The target was urease subunit gamma from Yersinia rohdei.

Target sequence: MQLTPREVEKLMIYTLSDVAFKRKARGLKLNYPEAVSIITVTALEGARDGKSLEDVMKEASKVLTKDDVMEGVADLIPNVQVEAIFTDGSRLVTVHDPIK

Starting binder sequence: SDLEEYYKILFTIAKFAVIMGGKFSEEDEEAFEEAERAVEEFERNGGSPELERKARRLLIKAARILLRIAKKIKSPIMQAIAESLLDLLEEEQ

Modelled complex:
Amino acid sequence: MQLTPREVEKLMIYTLSDVAFKRKARGLKLNYPEAVSIITVTALEGARDGKSLEDVMKEASKVLTKDDVMEGVADLIPNVQVEAIFTDGSRLVTVHDPIK
Amino acid sequence: SDLEEYYKILFTIAKFAVIMGGKFSEEDEEAFEEAERAVEEFERNGGSPELERKARRLLIKAARILLRIAKKIKSPIMQAIAESLLDLLEEEQ
Repeated sequence: MQLTPREVEKLMIYTLSDVAFKRKARGLKLNYPEAVSIITVTALEGARDGKSLEDVMKEASKVLTKDDVMEGVADLIPNVQVEAIFTDGSRLVTVHDPIK
Repeated sequence: SDLEEYYKILFTIAKFAVIMGGKFSEEDEEAFEEAERAVEEFERNGGSPELERKARRLLIKAARILLRIAKKIKSPIMQAIAESLLDLLEEEQ
């Protein structure tokens, strides 16, 4: 079975989040793509866990604070949008102002 | 160990690079194999500082190869992964 490039890119987002969580656990500041990957994966995994859209959005907006990211990164991320699979189907998750 | 996790990530992304049309030369492949052997030797022998330094150096070499290929196939996410791993590997020296 061959993965499409789109499927590979989605898997790479998960891979980047794994690296980003390692940095966060060590107290290192996250750059823009690292921060986006963590927020994105938090939403994707929350949906797969059976959480409601509302709960997924709430949790994804709490996973990072301004102290977790490099200066200016929070301002570069006014929102994160990801299509996630919920128990009732595929839905667009929009996490507004996810880093406070 | 962290080094074993870094190698596993690098190897996984290298496989994705091939799927996306990335080209690894024989020398590139040898570099990844050399990094793998160095990490295995480090793990087997209790993690001596000399073996750690060798494994880290070879992992940095492999990550730079991946970064070059990620740029060539124009994959921003793969570039980000390679750069993040390089930061971790070089920060701990």

All structures and effects of sequence changes were inferred by computation rather than measured.

## Mutant 1: S84→Y

S84, on helix 4 of the binder, formed a hydrogen bond with the target's E34. In silico, S84→Y sharply lowered affinity relative to the starting design. The mutant could not be placed reliably on the target. The tyrosine ring was probably too bulky for a site where serine's short side chain had reached the carboxylate.

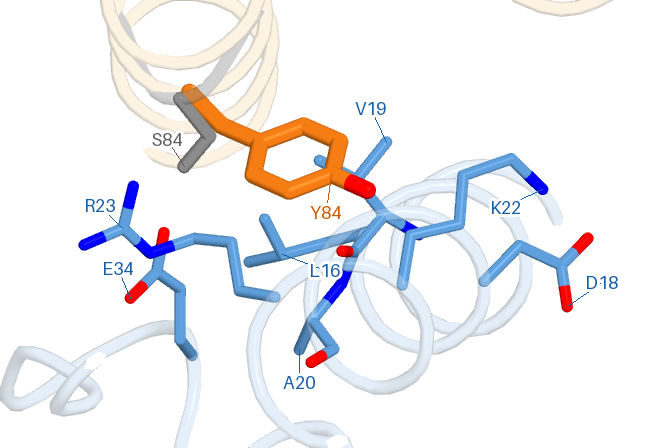
S84→Y laid onto the earlier design's pose near target V19, R23 and E34, with the old side chain gray, the new one orange and target residues blue. Each close-up shows one of several predicted models, with close polar atoms joined by dashes; the text goes by what most predictions agree on, which may be fewer bonds.

## Mutant 2: D87→E/L88→D

On binder helix 4, D87 grazed the target's R23, while L88 rested against it. With D87→E/L88→D applied, predicted binding was greatly reduced, and no dependable binding mode emerged. Acidic groups might seem good partners for arginine, but its hydrocarbon stem also offers a nonpolar surface. Losing leucine's contact there was a plausible cause, although the mutations were not tested separately.

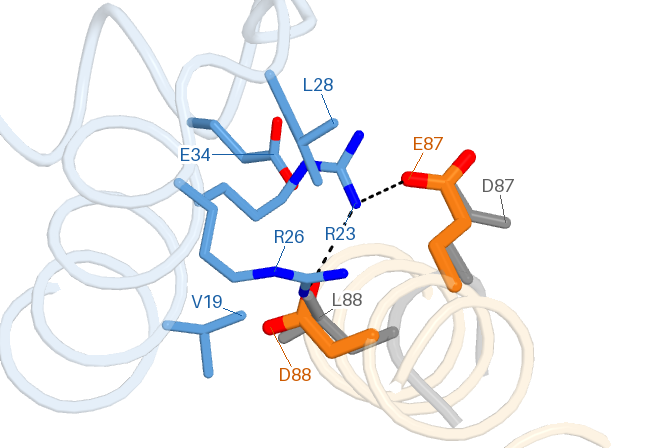
D87→E/L88→D with target V19, R23, R26, L28 and E34.

## Mutant 3: F16→L

F16, on binder helix 1, lay against a hydrophobic patch formed by target V8, L11 and M12. The F16→L mutant's predicted affinity stayed level with that of the starting design, which was retained. Leucine kept target V8 and L11 but lost M12. Elsewhere, binder S84 and L88 picked up target V19 and R26, respectively, while binder E5 lost its packing against target K22. The aromatic ring appeared dispensable.

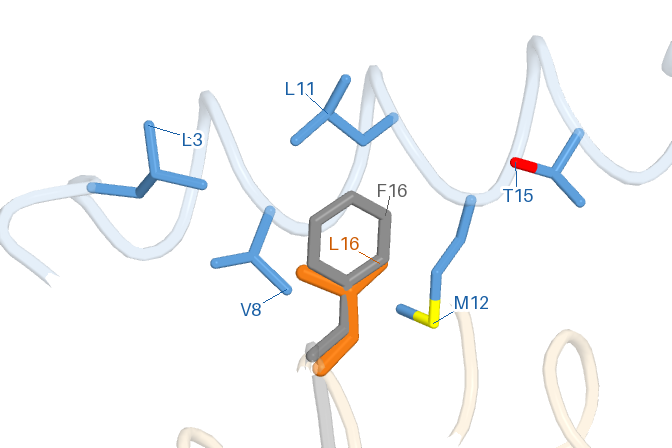
F16→L with target V8, L11 and M12.

## Mutant 4: S84→E

Glutamate replaced the binder serine that hydrogen-bonded to target E34. Modelled engagement of the target by the S84→E mutant waned severely, leaving its position uncertain. The longer side chain may have crowded the site while also bringing a negative charge beside that of E34.

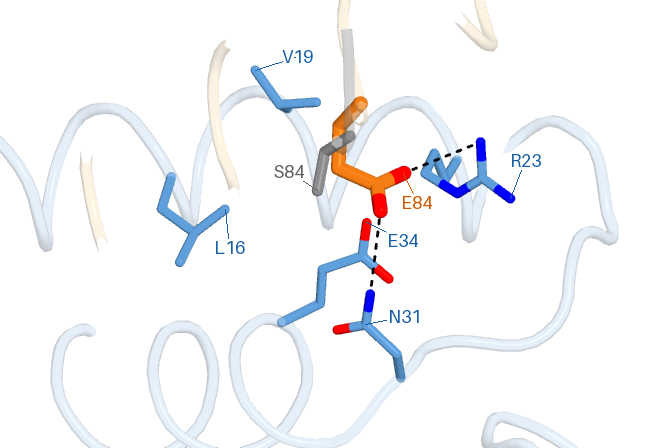
S84→E with target V19, R23, N31 and E34.

## Mutant 5: S84→I

The same serine, partner to target E34, was exchanged for nonpolar isoleucine. Against the starting design, the computed outcome of S84→I was strongly negative for binding. Again, no trustworthy arrangement of the complex was found. With aromatic, acidic and aliphatic replacements faring alike, the site seemed to need serine's small size, its well-placed hydroxyl, or both.

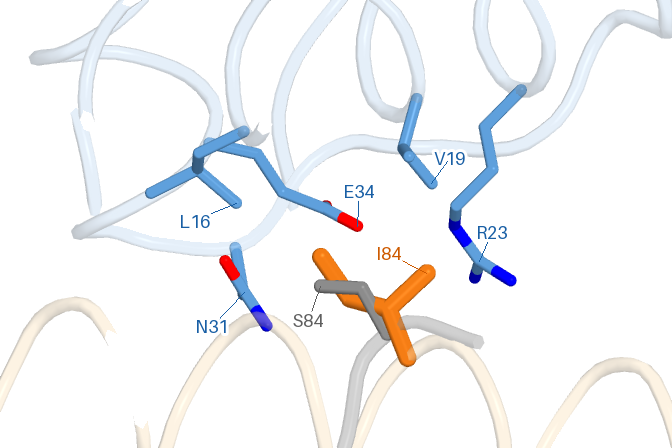
S84→I with target L16, V19 and E34.

## Mutant 6: E5→D/I77→L

E5, on binder helix 1, lay along target K22 and formed a salt bridge with it; I77, on helix 4, touched target M12, I13 and L16. When E5→D/I77→L was applied, binding was predicted to strengthen, and this mutant became the best design so far.

D5 kept the salt bridge without the packing, and L77 traded target L16 for E9 while holding M12 and I13. Farther along helix 4, L88 gained contact with target R26, and E91 with target L28. The helix may have settled more favorably, but neither mutation could be credited alone.

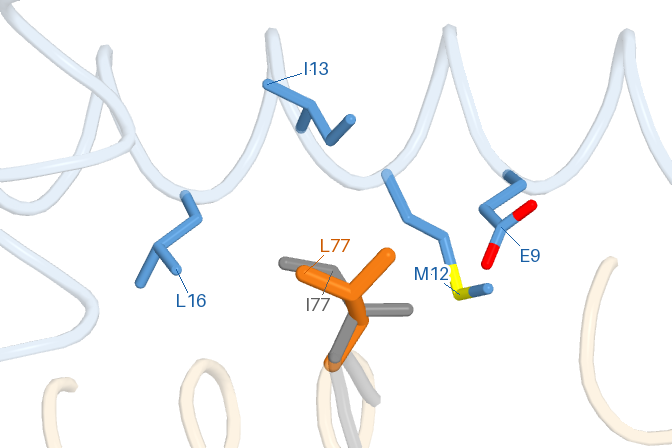
I77→L with target E9, M12, I13 and L16.

## Mutant 7: F16→V

In this new background, valine replaced binder F16, whose ring covered target V8, L11 and M12. In silico, F16→V raised affinity for the target, and the mutation was carried forward.

V16 touched only target M12, which binder M20 no longer reached, while binder E92 gained packing and a salt bridge with target R26. Since leucine had made little difference in the earlier background, a still smaller side chain may have been needed to let the binder seat better elsewhere.

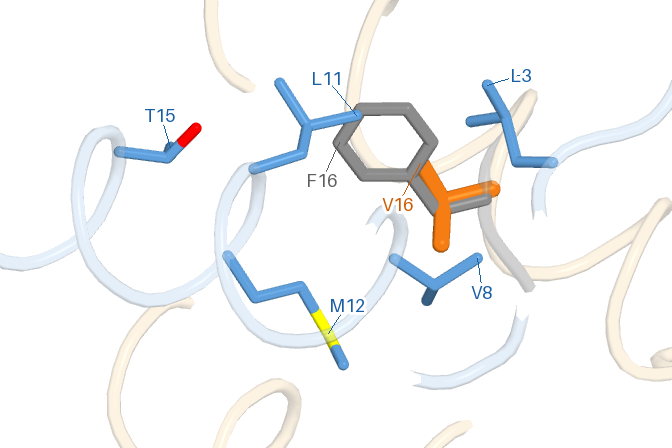
F16→V with target V8, L11 and M12.

## Mutant 8: I81→V

I81, on binder helix 4, nestled among target M12, T15 and L16. With I81→V applied, predicted binding fell below that of the best design so far. Valine retained only target L16, and a new contact between binder T12 and target L11 did not compensate. Isoleucine's extra carbon probably helped fill this largely nonpolar site.

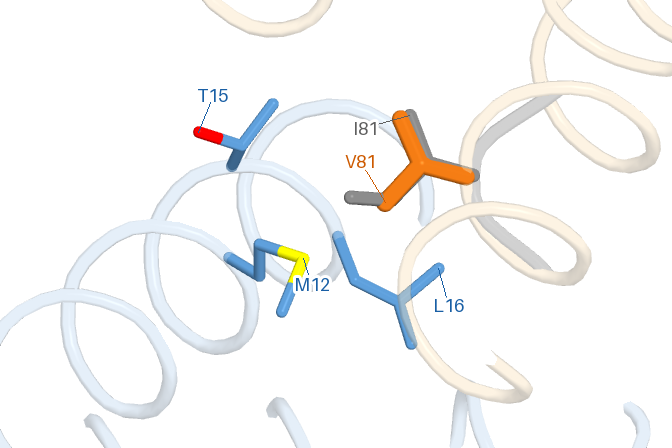
I81→V with target M12, T15 and L16.

## Mutant 9: M78→I

M78, also on binder helix 4, leaned against target M12. The M78→I mutant's predicted affinity sank below that of the best design so far. Isoleucine still touched M12, and binder T12 and M20 gained contacts with target L11 and M12, respectively, so the contacts did not explain the decline. A branched side chain perhaps fitted less comfortably than flexible methionine.

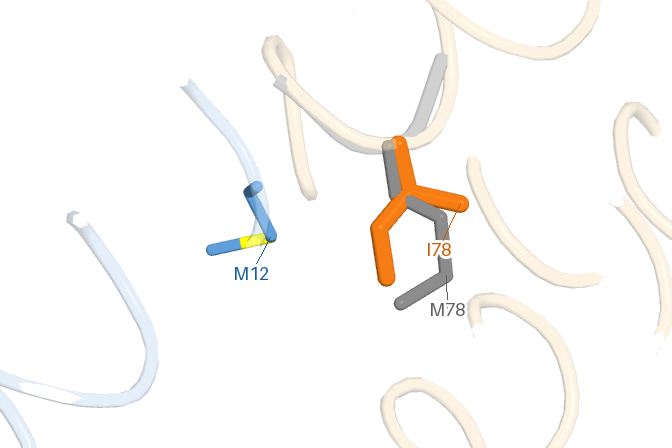
M78→I with target M12.

## Mutant 10: D2→Q

D2, near the start of binder helix 1, formed a salt bridge with target R26. Modelled engagement of the target by the D2→Q mutant weakened. Glutamine found no lasting partner on the target, suggesting that a neutral amide could not replace the attraction between carboxylate and arginine.

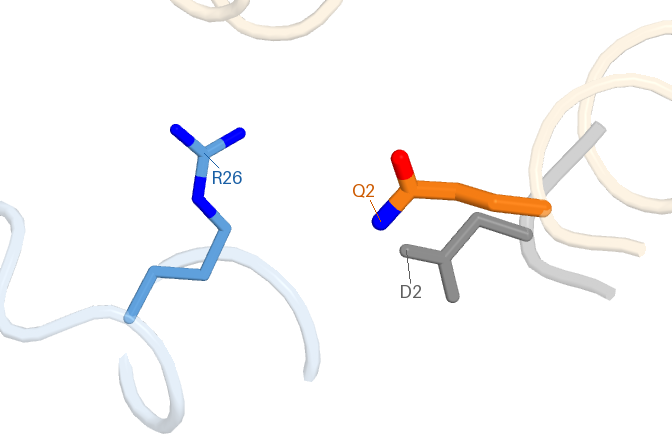
D2→Q with target R26.

## Mutant 11: E92→H

E92, at the end of binder helix 4, met the same target R26 through both packing and a salt bridge. The computed outcome of E92→H was flat for binding, and the best design so far kept its glutamate. Histidine made no persistent target contact. The lost ion pair may have been worth little, as is common where water competes for charged groups.

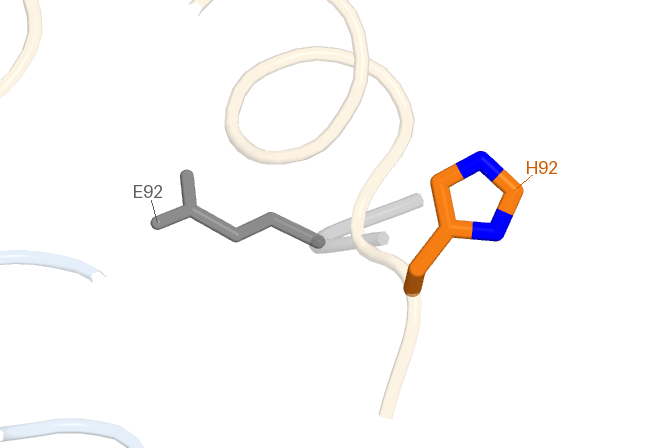
E92→H, with the old binder laid onto the new pose and no target residue close enough to draw.

## Mutant 12: T12→F

T12, on binder helix 1, had no regular contact with the target. When T12→F was applied, binding was predicted to weaken. The ring only brushed target L11 and T15, while binder M20 regained target M12. The added bulk may have disturbed the fit without burying enough surface to repay the cost.

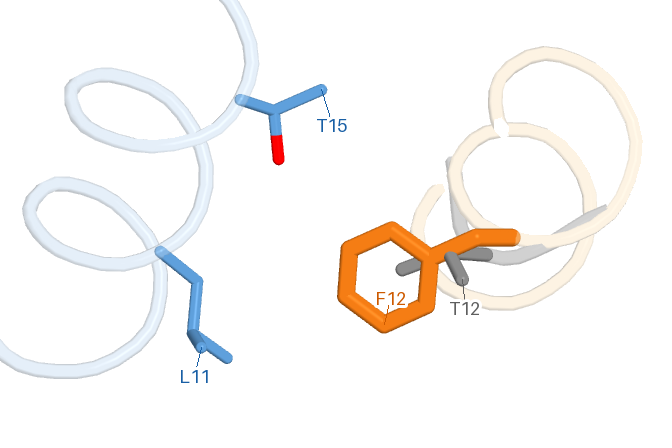
T12→F with target L11 and T15.

## Mutant 13: I19→Q

I19, on binder helix 1, had touched target V8 in the starting design but had no stable partner in the best design so far. In silico, I19→Q raised affinity, and it joined the mutations already kept.

Q19 formed a hydrogen bond to the backbone of target L3, in the N-terminal loop. The gain probably came from exchanging an idle hydrophobic group for an amide able to reach an available main-chain partner.

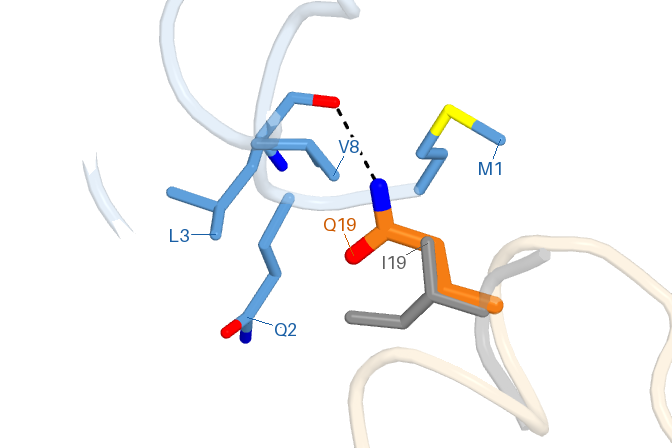
I19→Q with target M1, Q2, L3 and V8.

## Mutant 14: F42→Y

F42 sat on binder helix 2 and made no sustained target contact. With F42→Y applied, predicted binding was maintained at the level of the best design so far, and the mutation was not adopted. Tyrosine did not engage the target either, so its hydroxyl presumably had nothing to add to the interface.

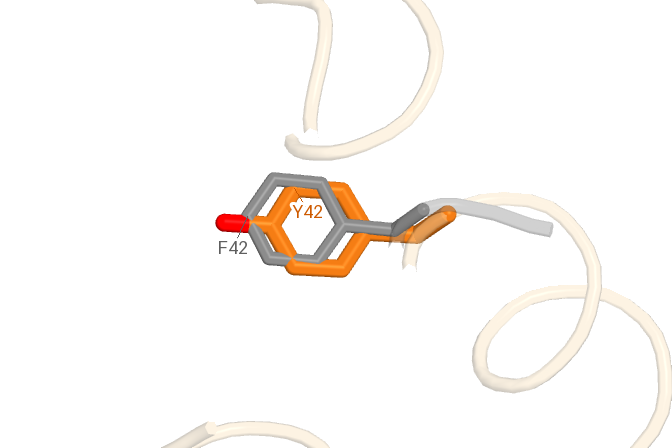
F42→Y, with no target residue close enough to draw.

## Mutant 15: M78→L/E91→A

Binder M78 touched target M12, while binder E91 formed a salt bridge with target R23 and rested on L28. The M78→L/E91→A mutant's predicted affinity dropped below that of the best design so far.

L78 still met M12, but A91 lost the salt bridge and scarcely reached L28. Binder L85 also parted from target V19. In return, binder V16 and M20 recovered lapsed contacts with target M12, and binder L88 reached target K22. The lost charge pair, the altered shape at position 78, or both could have been responsible.

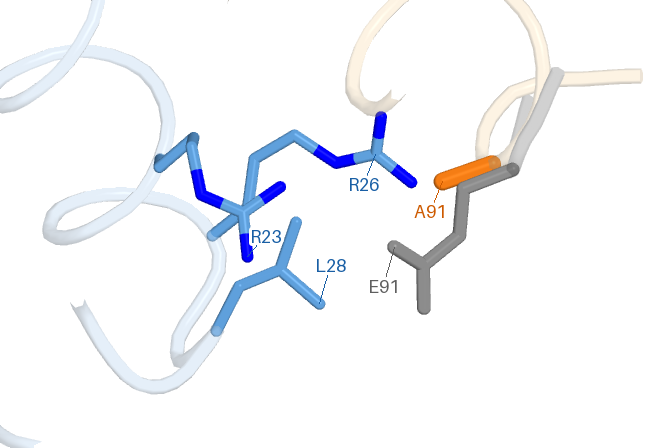
E91→A with target R23, R26 and L28.

## Mutant 16: K15→F

K15, on binder helix 1, had no consistent partner on the target. Modelled engagement by the K15→F mutant waned. Phenylalanine merely skimmed target M1, and a probably mobile chain end would have offered little shelter to a hydrophobic ring replacing a well-solvated lysine.

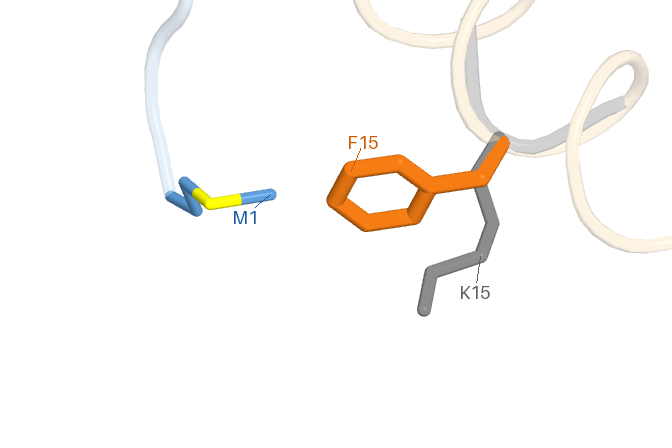
K15→F with target M1.

## Mutant 17: M78→L

Binder M78, the neighbor of target M12, was changed to leucine with E91 left in place. Against the best design so far, the computed outcome of M78→L was negative for binding.

L78 kept its contact with target M12, and binder V16 and M20 joined it, so again the contacts offered no clear explanation. Together with the isoleucine result, this suggested a preference for methionine's unbranched, pliable side chain. It also indicated that M78→L could have accounted for the double mutant's decline, leaving the effect of E91→A unresolved.

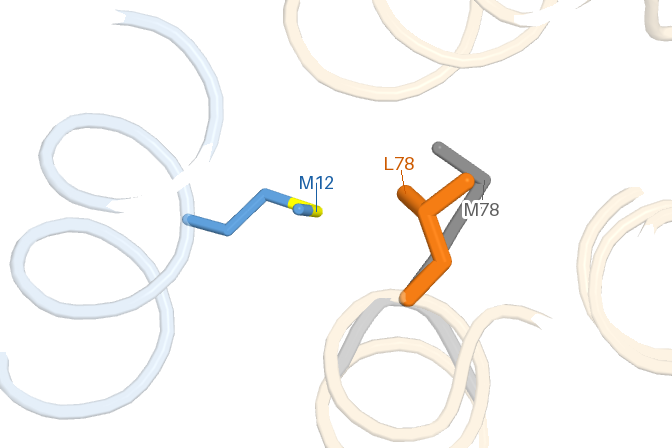
M78→L with target M12.

## The resulting design

The best design overall was mutant 13, carrying E5→D/F16→V/I19→Q/I77→L. It was predicted to bind far better than the starting design, and its interface was modelled with confidence.

Final binder sequence: SDLEDYYKILFTIAKVAVQMGGKFSEEDEEAFEEAERAVEEFERNGGSPELERKARRLLIKAARILLRIAKKIKSPLMQAIAESLLDLLEEEQ

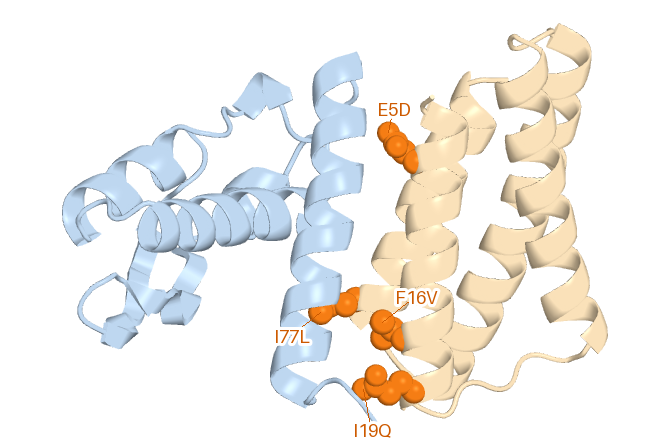
The whole final complex, with the target pale blue, the binder pale orange and side chains that differ from the start as orange spheres.

## What the predictions favored

Binder helix 4 carried most of the modelled interface. Its nonpolar face, made of L77, M78, A80, I81 and L85, covered target M12, I13, T15, L16, V19 and P33. Shape appeared to matter as well as hydrophobicity: the predictions favored methionine over leucine or isoleucine at 78, and isoleucine over valine at 81. At 84 they strongly favored serine, which lay against target V19 and hydrogen-bonded to E34. Binder L88 supplied a nonpolar surface for target R23 and R26, though it was changed only in a double mutant.

Around this core, acidic binder residues met basic ones on the target: D5 paired with K22, E91 with R23, and E92 with R26. Position 92 tolerated histidine. Aspartate was preferred to glutamine at 2, although its salt bridge was not among the final design's contacts. Elsewhere on helix 1, I13 rested on target T15, and the predictions favored a compact valine at 16 and a glutamine at 19 that could bond to the backbone of target L3.

The changes to avoid, by these predictions, were larger side chains at binder position 84, the combination D87→E/L88→D, trimming or branching of the core residues at 81 and 78, respectively, and phenylalanine at 12 or 15, where the ring found little target surface to cover.